Student: The target is a hemerythrin-like domain-containing protein from Cytophagales, with this sequence: MKRHQSLIPFSKFHRSCLFLALIAKENAPDVKGYPTDLAGKIDYANSFYKQALQEHFAMESKLWNYVSSKSDLLKNIVMDLQIERNKLNDLFFALDQSRSAEILYELGDLFEKHVRKEERVLFQQIQKDLTEEELSEIPKLSA

The starting design is a 64-residue minibinder: MLSFEEQDDRFMKNLAQEIISSGSNSDKARRIMRAVLDIFLVDDDYDEDEIKFISSIYRYLRKQ

The two are predicted to dock like this:
Amino acid sequence: MKRHQSLIPFSKFHRSCLFLALIAKENAPDVKGYPTDLAGKIDYANSFYKQALQEHFAMESKLWNYVSSKSDLLKNIVMDLQIERNKLNDLFFALDQSRSAEILYELGDLFEKHVRKEERVLFQQIQKDLTEEELSEIPKLSA
Amino acid sequence: MLSFEEQDDRFMKNLAQEIISSGSNSDKARRIMRAVLDIFLVDDDYDEDEIKFISSIYRYLRKQ
């Protein structure tokens, strides 16, 4: 199913989320121009969270609040995603405080699963349950 | 200047091109290319340039 234009900005940012998840994995490949050592990866993750991800989460919360009213299925999907986001926020905080490799690896795994669920479950269901008129309101949520 | 999404996207495209140009067929190079492909396949909406990019990765993975 083609991604609706209103959701494309979220999906484009999700590429960066999946990239962070990739470099956070225990057996991550060396990626030229990005950190290969633990401390550098943690610094990148902290910077990503503070400078970009928190704003993305705020914009997504507006999206989630809007779509969760459109069907019971969407409401249930959003509830599951909110539990995961709470865990992700806890993991980012714990990562910054502890600078633990184990926290980084757990973050990488959960973050990938979370983003894939948003794209494959939530966004697909949004496109099924919302009318074109309702979809066209999504860009206005950030105004 | 560039957002994280712009920087990461540009970086991944450059990395893939560097691997293609090098002619490397190592397991490491192939794992990187599959990971980049999977990141770009996050949605089903691609412009012409993205289609060309994704196709170049498929050709690399097929070893043609």

How does it sit on the target?

Tutor: All the structures and binding outcomes here are computed predictions, not measurements. On binder helix 1, F4 rests among target Y44, S47, F48, Q51 and A52, while D8, F11 and M12 gather around target F19. Helix 2 lays I39 and V42 against target L18, and the acidic loop after it, D43 to D45, meets the target's N-terminal region. Binder D9 and helix 3's E50 form salt bridges with target R15. Each trial edits the parent, meaning the best binder so far, and is compared with it.

Student: What do E18A in helix 1 and F40Y in helix 2 do?

Tutor: The variant ranks far worse and is dropped. In the parent, E18 only grazes target K32, and F40 lies against target R15. The edits remove a charge and add a hydroxyl, but the variant cannot be placed reliably, so contacts cannot say which matters.

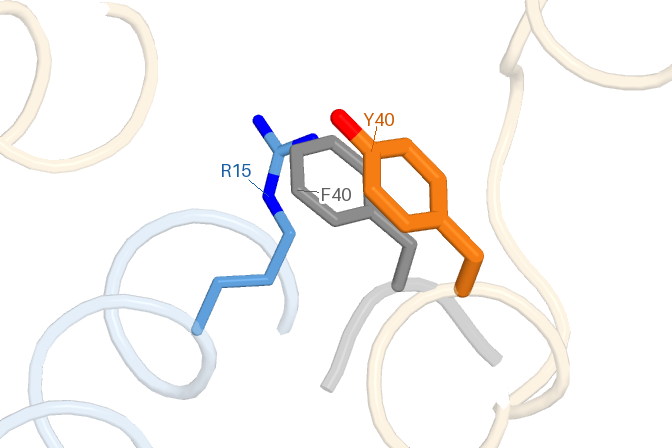
F40Y beside target R15, with the old side chain gray, the new one orange and target residues blue. Only one of the repeated predictions is pictured each time, with dashes for its possible hydrogen bonds; the description keeps to bonds found in a majority of the models.

Student: And E18Q with the loop edit D44S?

Tutor: Predicted affinity falls sharply, and no dependable binding mode emerges. Binder E18 and D44 sit by target K32 and K2, respectively. Neutralizing acids near lysines may cost attraction, though neither edit is tested alone.

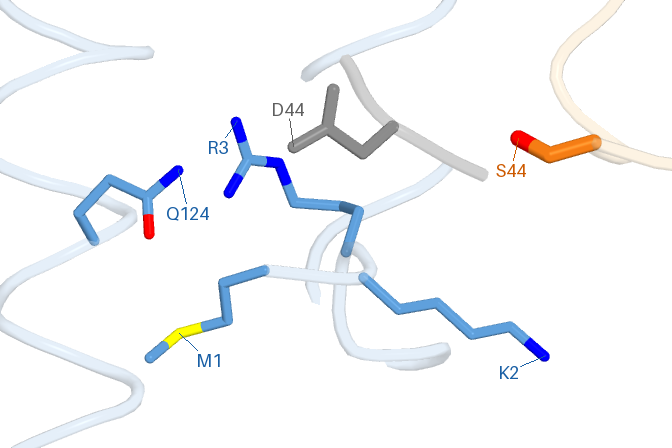
D44S near target M1, K2 and R3, with the variant laid onto the parent's pose.

Student: What about D9E, E18R, D43N and D45E?

Tutor: They are predicted to be strongly deleterious. The parent's D9 pairs with target R15, its D43 touches target R3 and S11, and its D45 touches target I8. Reversing E18's charge and neutralizing D43 may suit this basic surface poorly, but the new pose is too uncertain to tell.

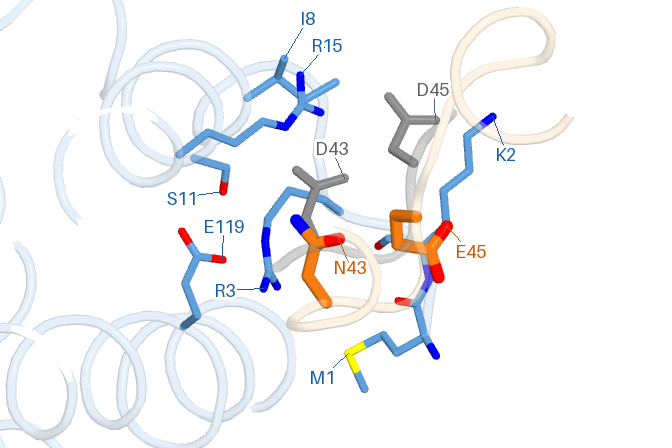
D45E and D43N with target R3, I8, S11 and R15.

Student: How does the set E5F, D9A, F11H and F40K fare?

Tutor: Predicted binding is much weaker, with no trustworthy pose. Binder E5 originally meets target F13, and binder F11 meets target F19, V31 and Y34. One possible problem lies at target R15, which loses an acidic partner through D9A and could be repelled by the new K40.

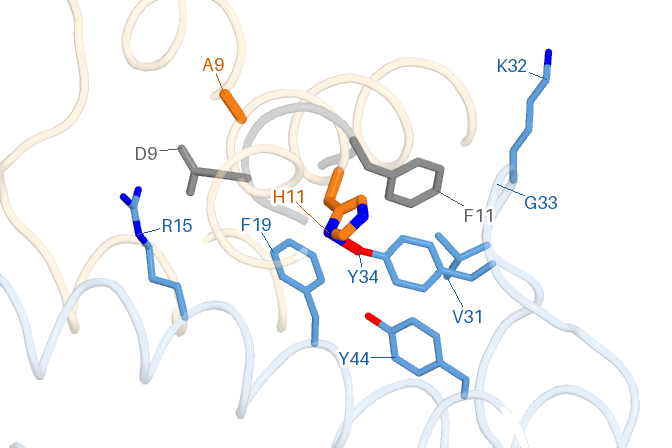
F11H and D9A with target R15, F19, V31 and Y34.

Student: What follows from Q7F and M12E in helix 1, with K28M and I32F in helix 2?

Tutor: This ranks far worse, so the starting design remains the parent. Its Q7 skims target Y34, its K28 has no regular partner, and its I32 touches target P29. M12E puts a charge where methionine covers target F19, a plausible penalty, but there is no reliable pose to check.

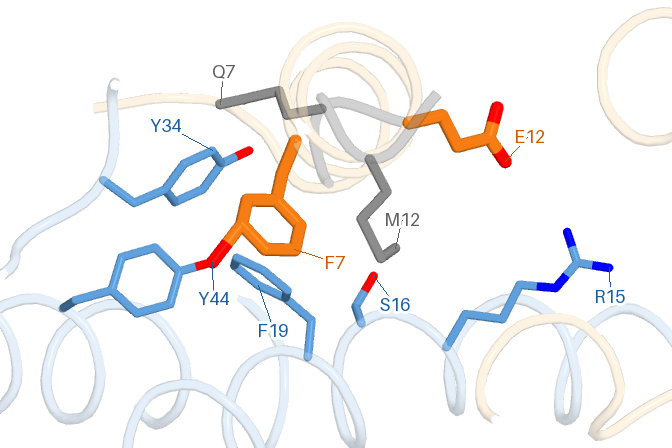
Q7F and M12E near target S16, F19 and Y34.

Student: What does Y46R do in the loop?

Tutor: Predicted affinity rises greatly, and this becomes the parent. The contacts do not explain it well. The tyrosine only brushes target R15, and the arginine brings a like charge close to it. Elsewhere, binder F11 gains contact with target G33 and Y44, while binder D9 loses its salt bridge. The gain belongs to this edit, but may be indirect.

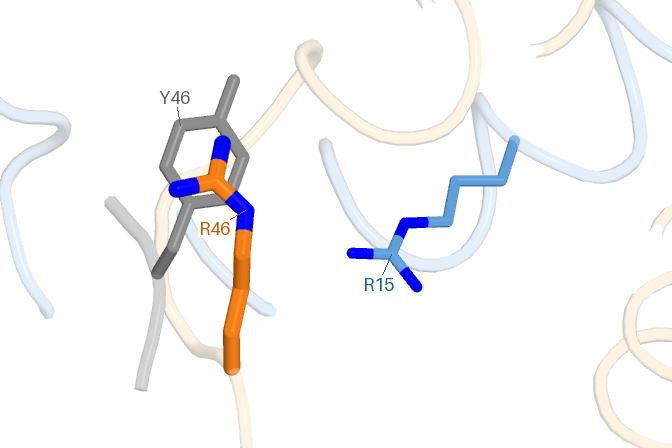
Y46R beside target R15.

Student: How about F4W and D8A in helix 1, with A35E and V42L in helix 2?

Tutor: They are predicted to improve binding, and all four carry forward. W4 sets a larger ring into the same target patch. A8 gives up hydrogen bonds to target S16 and Y44 but stays against target S16 and F19. E35 leans on target L22 and pairs with target K25, while L42 reaches target H14 and L18 as well as E119.

Binder D9 also regains its salt bridge, and binder L41 forms a backbone hydrogen bond with target M1. Fuller packing may help, but no single edit can take the credit.

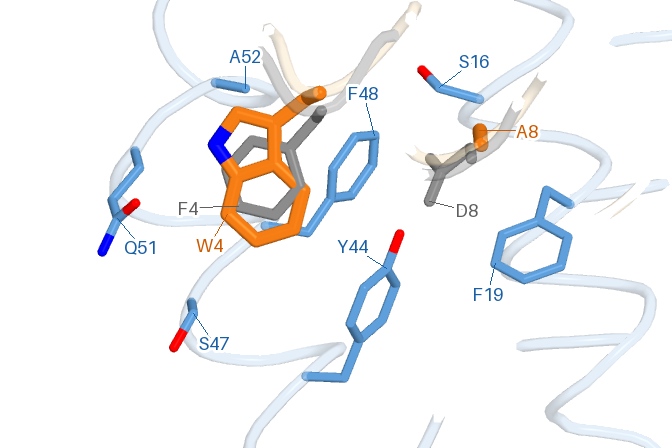
F4W and D8A with target S16, F19, Y44 and F48.

Student: And F11A with D38S in helix 2?

Tutor: The pair ranks better and gives the new parent. The smaller A11 loses target V31 but keeps target F19 and Y34. Where D38 hardly reaches target R116, S38 hydrogen-bonds to it. That bond may contribute, although the edits are not separated and binder E35 now sits near the like-charged target E112.

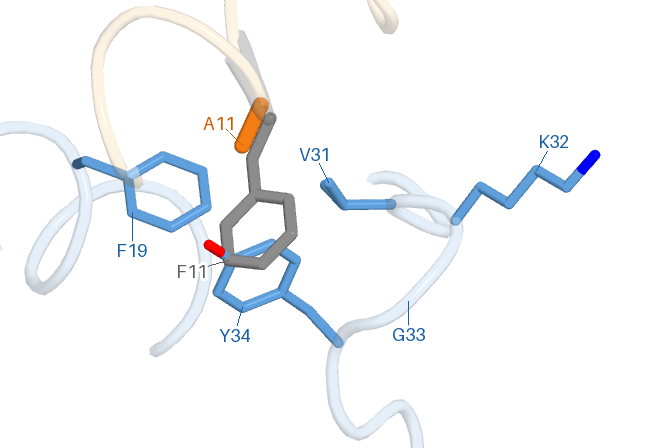
F11A with target F19, V31 and Y34.

Student: What happens with A11F and D44P?

Tutor: Predicted binding is far weaker, so neither is kept. F11 adds contact with target G33. The parent's D44 lies against target M1 and K2 and hydrogen-bonds to the target backbone at M1 and R3, whereas P44 merely grazes target I8. Proline has neither a backbone NH nor a carboxylate, and earlier parents tolerate F11, so the loop edit is the likelier cause.

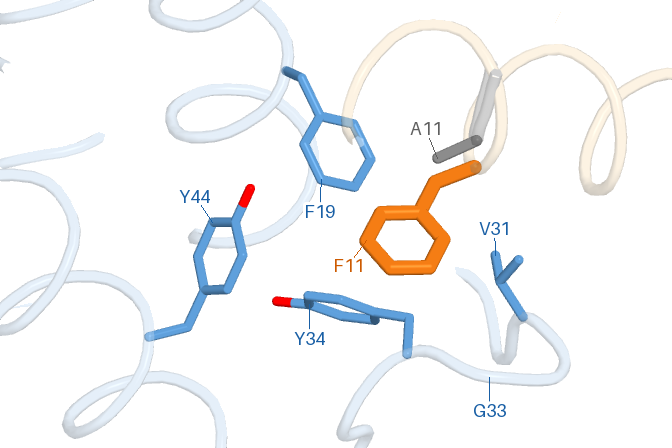
A11F with target F19, G33 and Y34.

Student: What about L42S with D44M?

Tutor: They are predicted to impair binding severely, leaving the pose unresolved. Serine probably cannot replace leucine's bulk against target H14, L18 and E119, and methionine removes the acid beside the target's N-terminus. Either could be responsible.

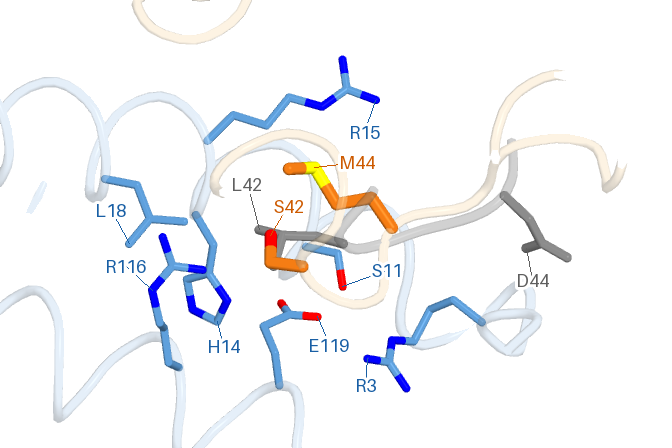
L42S and D44M with target R3, H14, L18 and E119.

Student: How do L15M, S38L, F40W and D44Y fare?

Tutor: Predicted affinity drops steeply. In helix 1, M15 keeps target P29 and adds V31. W40 stays on target R15, and L38 bonds to target R116 through its backbone instead of a hydroxyl. Y44, however, has no lasting target contact, and binder L41 loses target M1, again suggesting that the hold on the N-terminus matters.

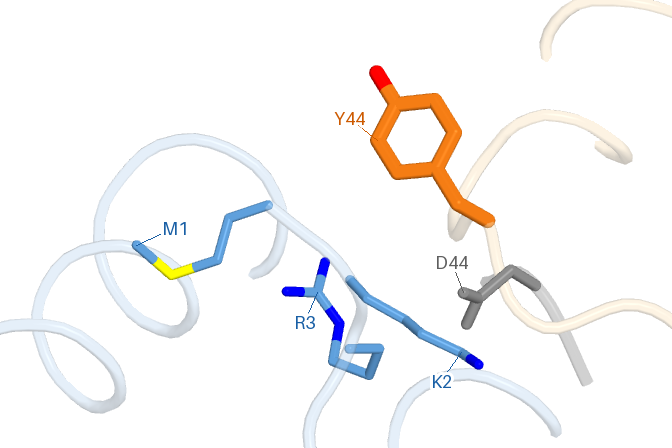
D44Y with target M1, K2 and R3.

Student: And Q7S, A11E, K28M and L42R?

Tutor: That combination ranks far worse. S7 loses the backbone hydrogen bond to target Y34, E11 loses target F19, and M28 remains peripheral. R42 gains a salt bridge with target E119 but also approaches the positive target R15. Charges may fit poorly at these two formerly nonpolar positions, even when one finds a partner.

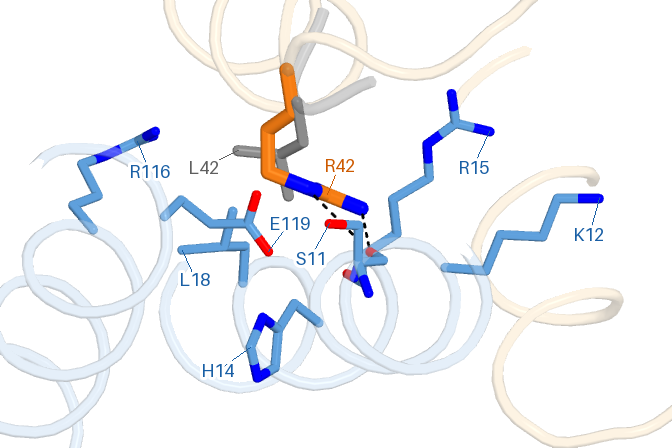
L42R among target S11, R15, L18 and E119.

Student: What do S38A and L42M do?

Tutor: They are predicted to be deleterious. A38 has no hydroxyl to bond with target R116. M42 keeps leucine's neighbors and adds target R15, yet binder L41 and D44 both lose their backbone bonds to target M1. The cost could come from the missing hydroxyl or a shifted loop.

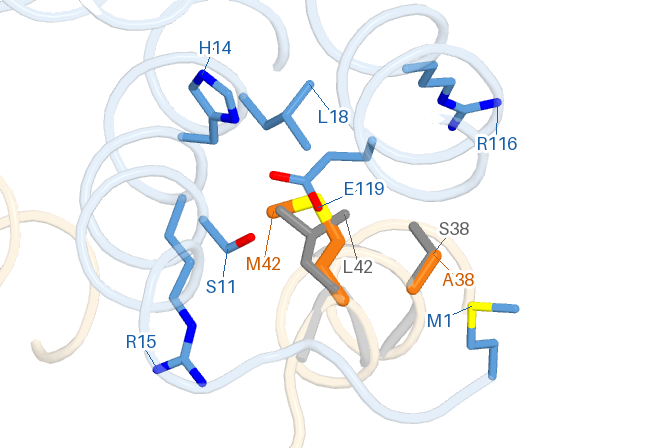
L42M and S38A with target M1, L18, R116 and E119.

Student: How about Q7M with E18D?

Tutor: The pair is predicted to be neutral, and the parent stays. M7 keeps the bond to target Y34, which uses the binder's backbone and so need not depend on glutamine. D18 turns a glancing contact with target K32 into a salt bridge, without a net gain.

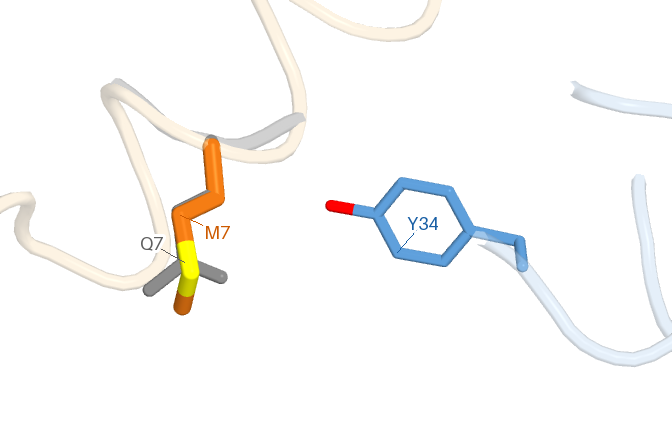
Q7M beside target Y34.

Student: What comes of I32F, E35D and L41R in helix 2, with E50A in helix 3?

Tutor: Predicted binding is much weaker. F32 adds target L22 to its P29 contact, and D35 trades target L22 for a salt bridge with K25. R41 loses the bond to target M1, A50 cannot pair with target R15, and binder D43 loses target K12. The lost salt bridges may outweigh the additions.

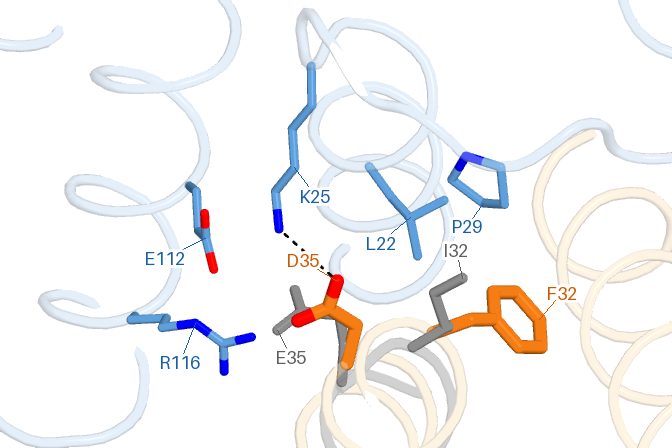
E35D and I32F with target L22, K25 and P29.

Student: And L41R by itself?

Tutor: It ranks about the same and is not adopted. Like leucine, R41 bonds backbone to backbone with target M1, so the side chain seems to matter little. This edit alone does not account for the previous trial's fall.

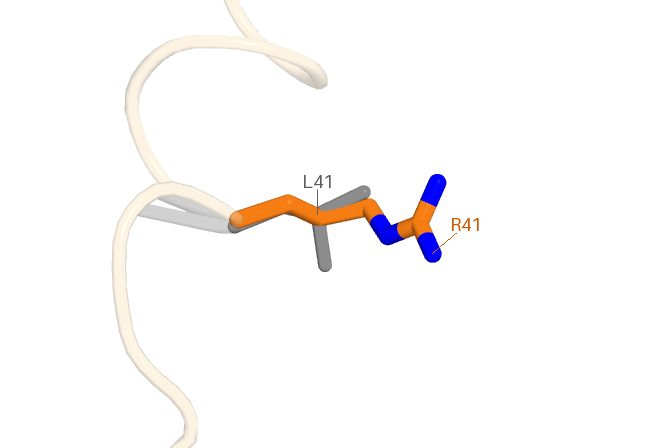
L41R, with no target residue close enough to be drawn.

Student: What about E5M, E35T, D44T and D45E?

Tutor: Predicted affinity falls. M5 keeps target K12 and F13, but T35 only skims target L22. T44 leaves the target's N-terminus for S11, K12 and R15, and E45 swaps a salt bridge with target K12 for a hydrogen bond to target Q5. The rearranged loop may be a poorer substitute for the parent's.

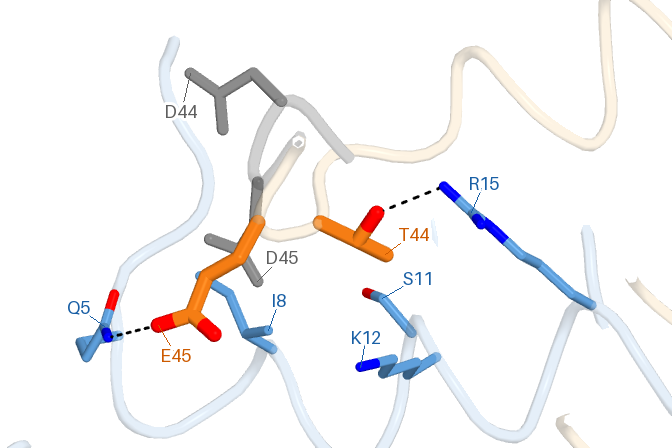
D44T and D45E near target Q5, I8, K12 and R15, with the parent laid onto the new pose.

Student: How do E18M and I39M fare?

Tutor: The variant ranks worse and is set aside. M18 loses the faint contact with target K32. M39 keeps target L18 but exchanges R15 for L22, and both backbone bonds to target M1 disappear. Either the lost acid or the altered helix 2 packing could contribute.

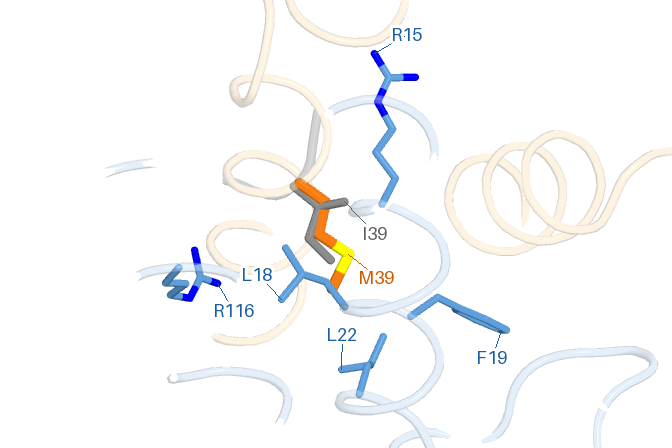
I39M with target R15, L18 and L22.

Student: Which design is best overall?

Tutor: The one carrying F4W, D8A, F11A, A35E, D38S, V42L and Y46R. It ranks far better than the start, and its interface is predicted with confidence. Its sequence is: MLSWEEQADRAMKNLAQEIISSGSNSDKARRIMREVLSIFLLDDDRDEDEIKFISSIYRYLRKQ

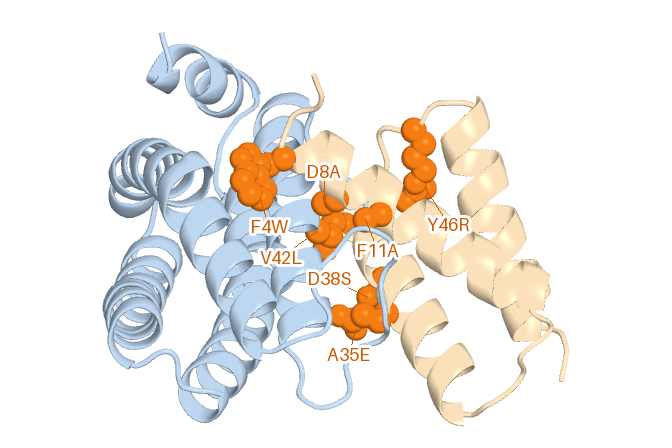
The whole final complex, with the target pale blue, the binder pale orange and side chains that differ from the start as orange spheres.

Student: So what does this target want from a binder?

Tutor: The predictions favor nonpolar helix contacts beside an acidic loop. On helix 1, that means a large aromatic at position 4 against target Y44 and F48, with small A8 and A11 and nonpolar M12 around target F19. On helix 2, they favor I39 and L42 against target L18, F40 against target R15, E35 reaching target L22, and a hydroxyl at 38 for target R116.

Binder acids D9, D43, D45 and E50 engage the target's K12 and R15 patch, while D44 and the backbone at 41 hold its N-terminus. Arginine at binder position 46 is the only benefit traced to a single edit, though its mechanism is unclear.

The predictions argue against replacing binder D44, removing the acid at 18, or putting polar or charged side chains at 11, 12 and 42, although these warnings rest on combined edits. A new salt bridge is also no assurance of stronger predicted binding, especially when existing contacts are lost along with it.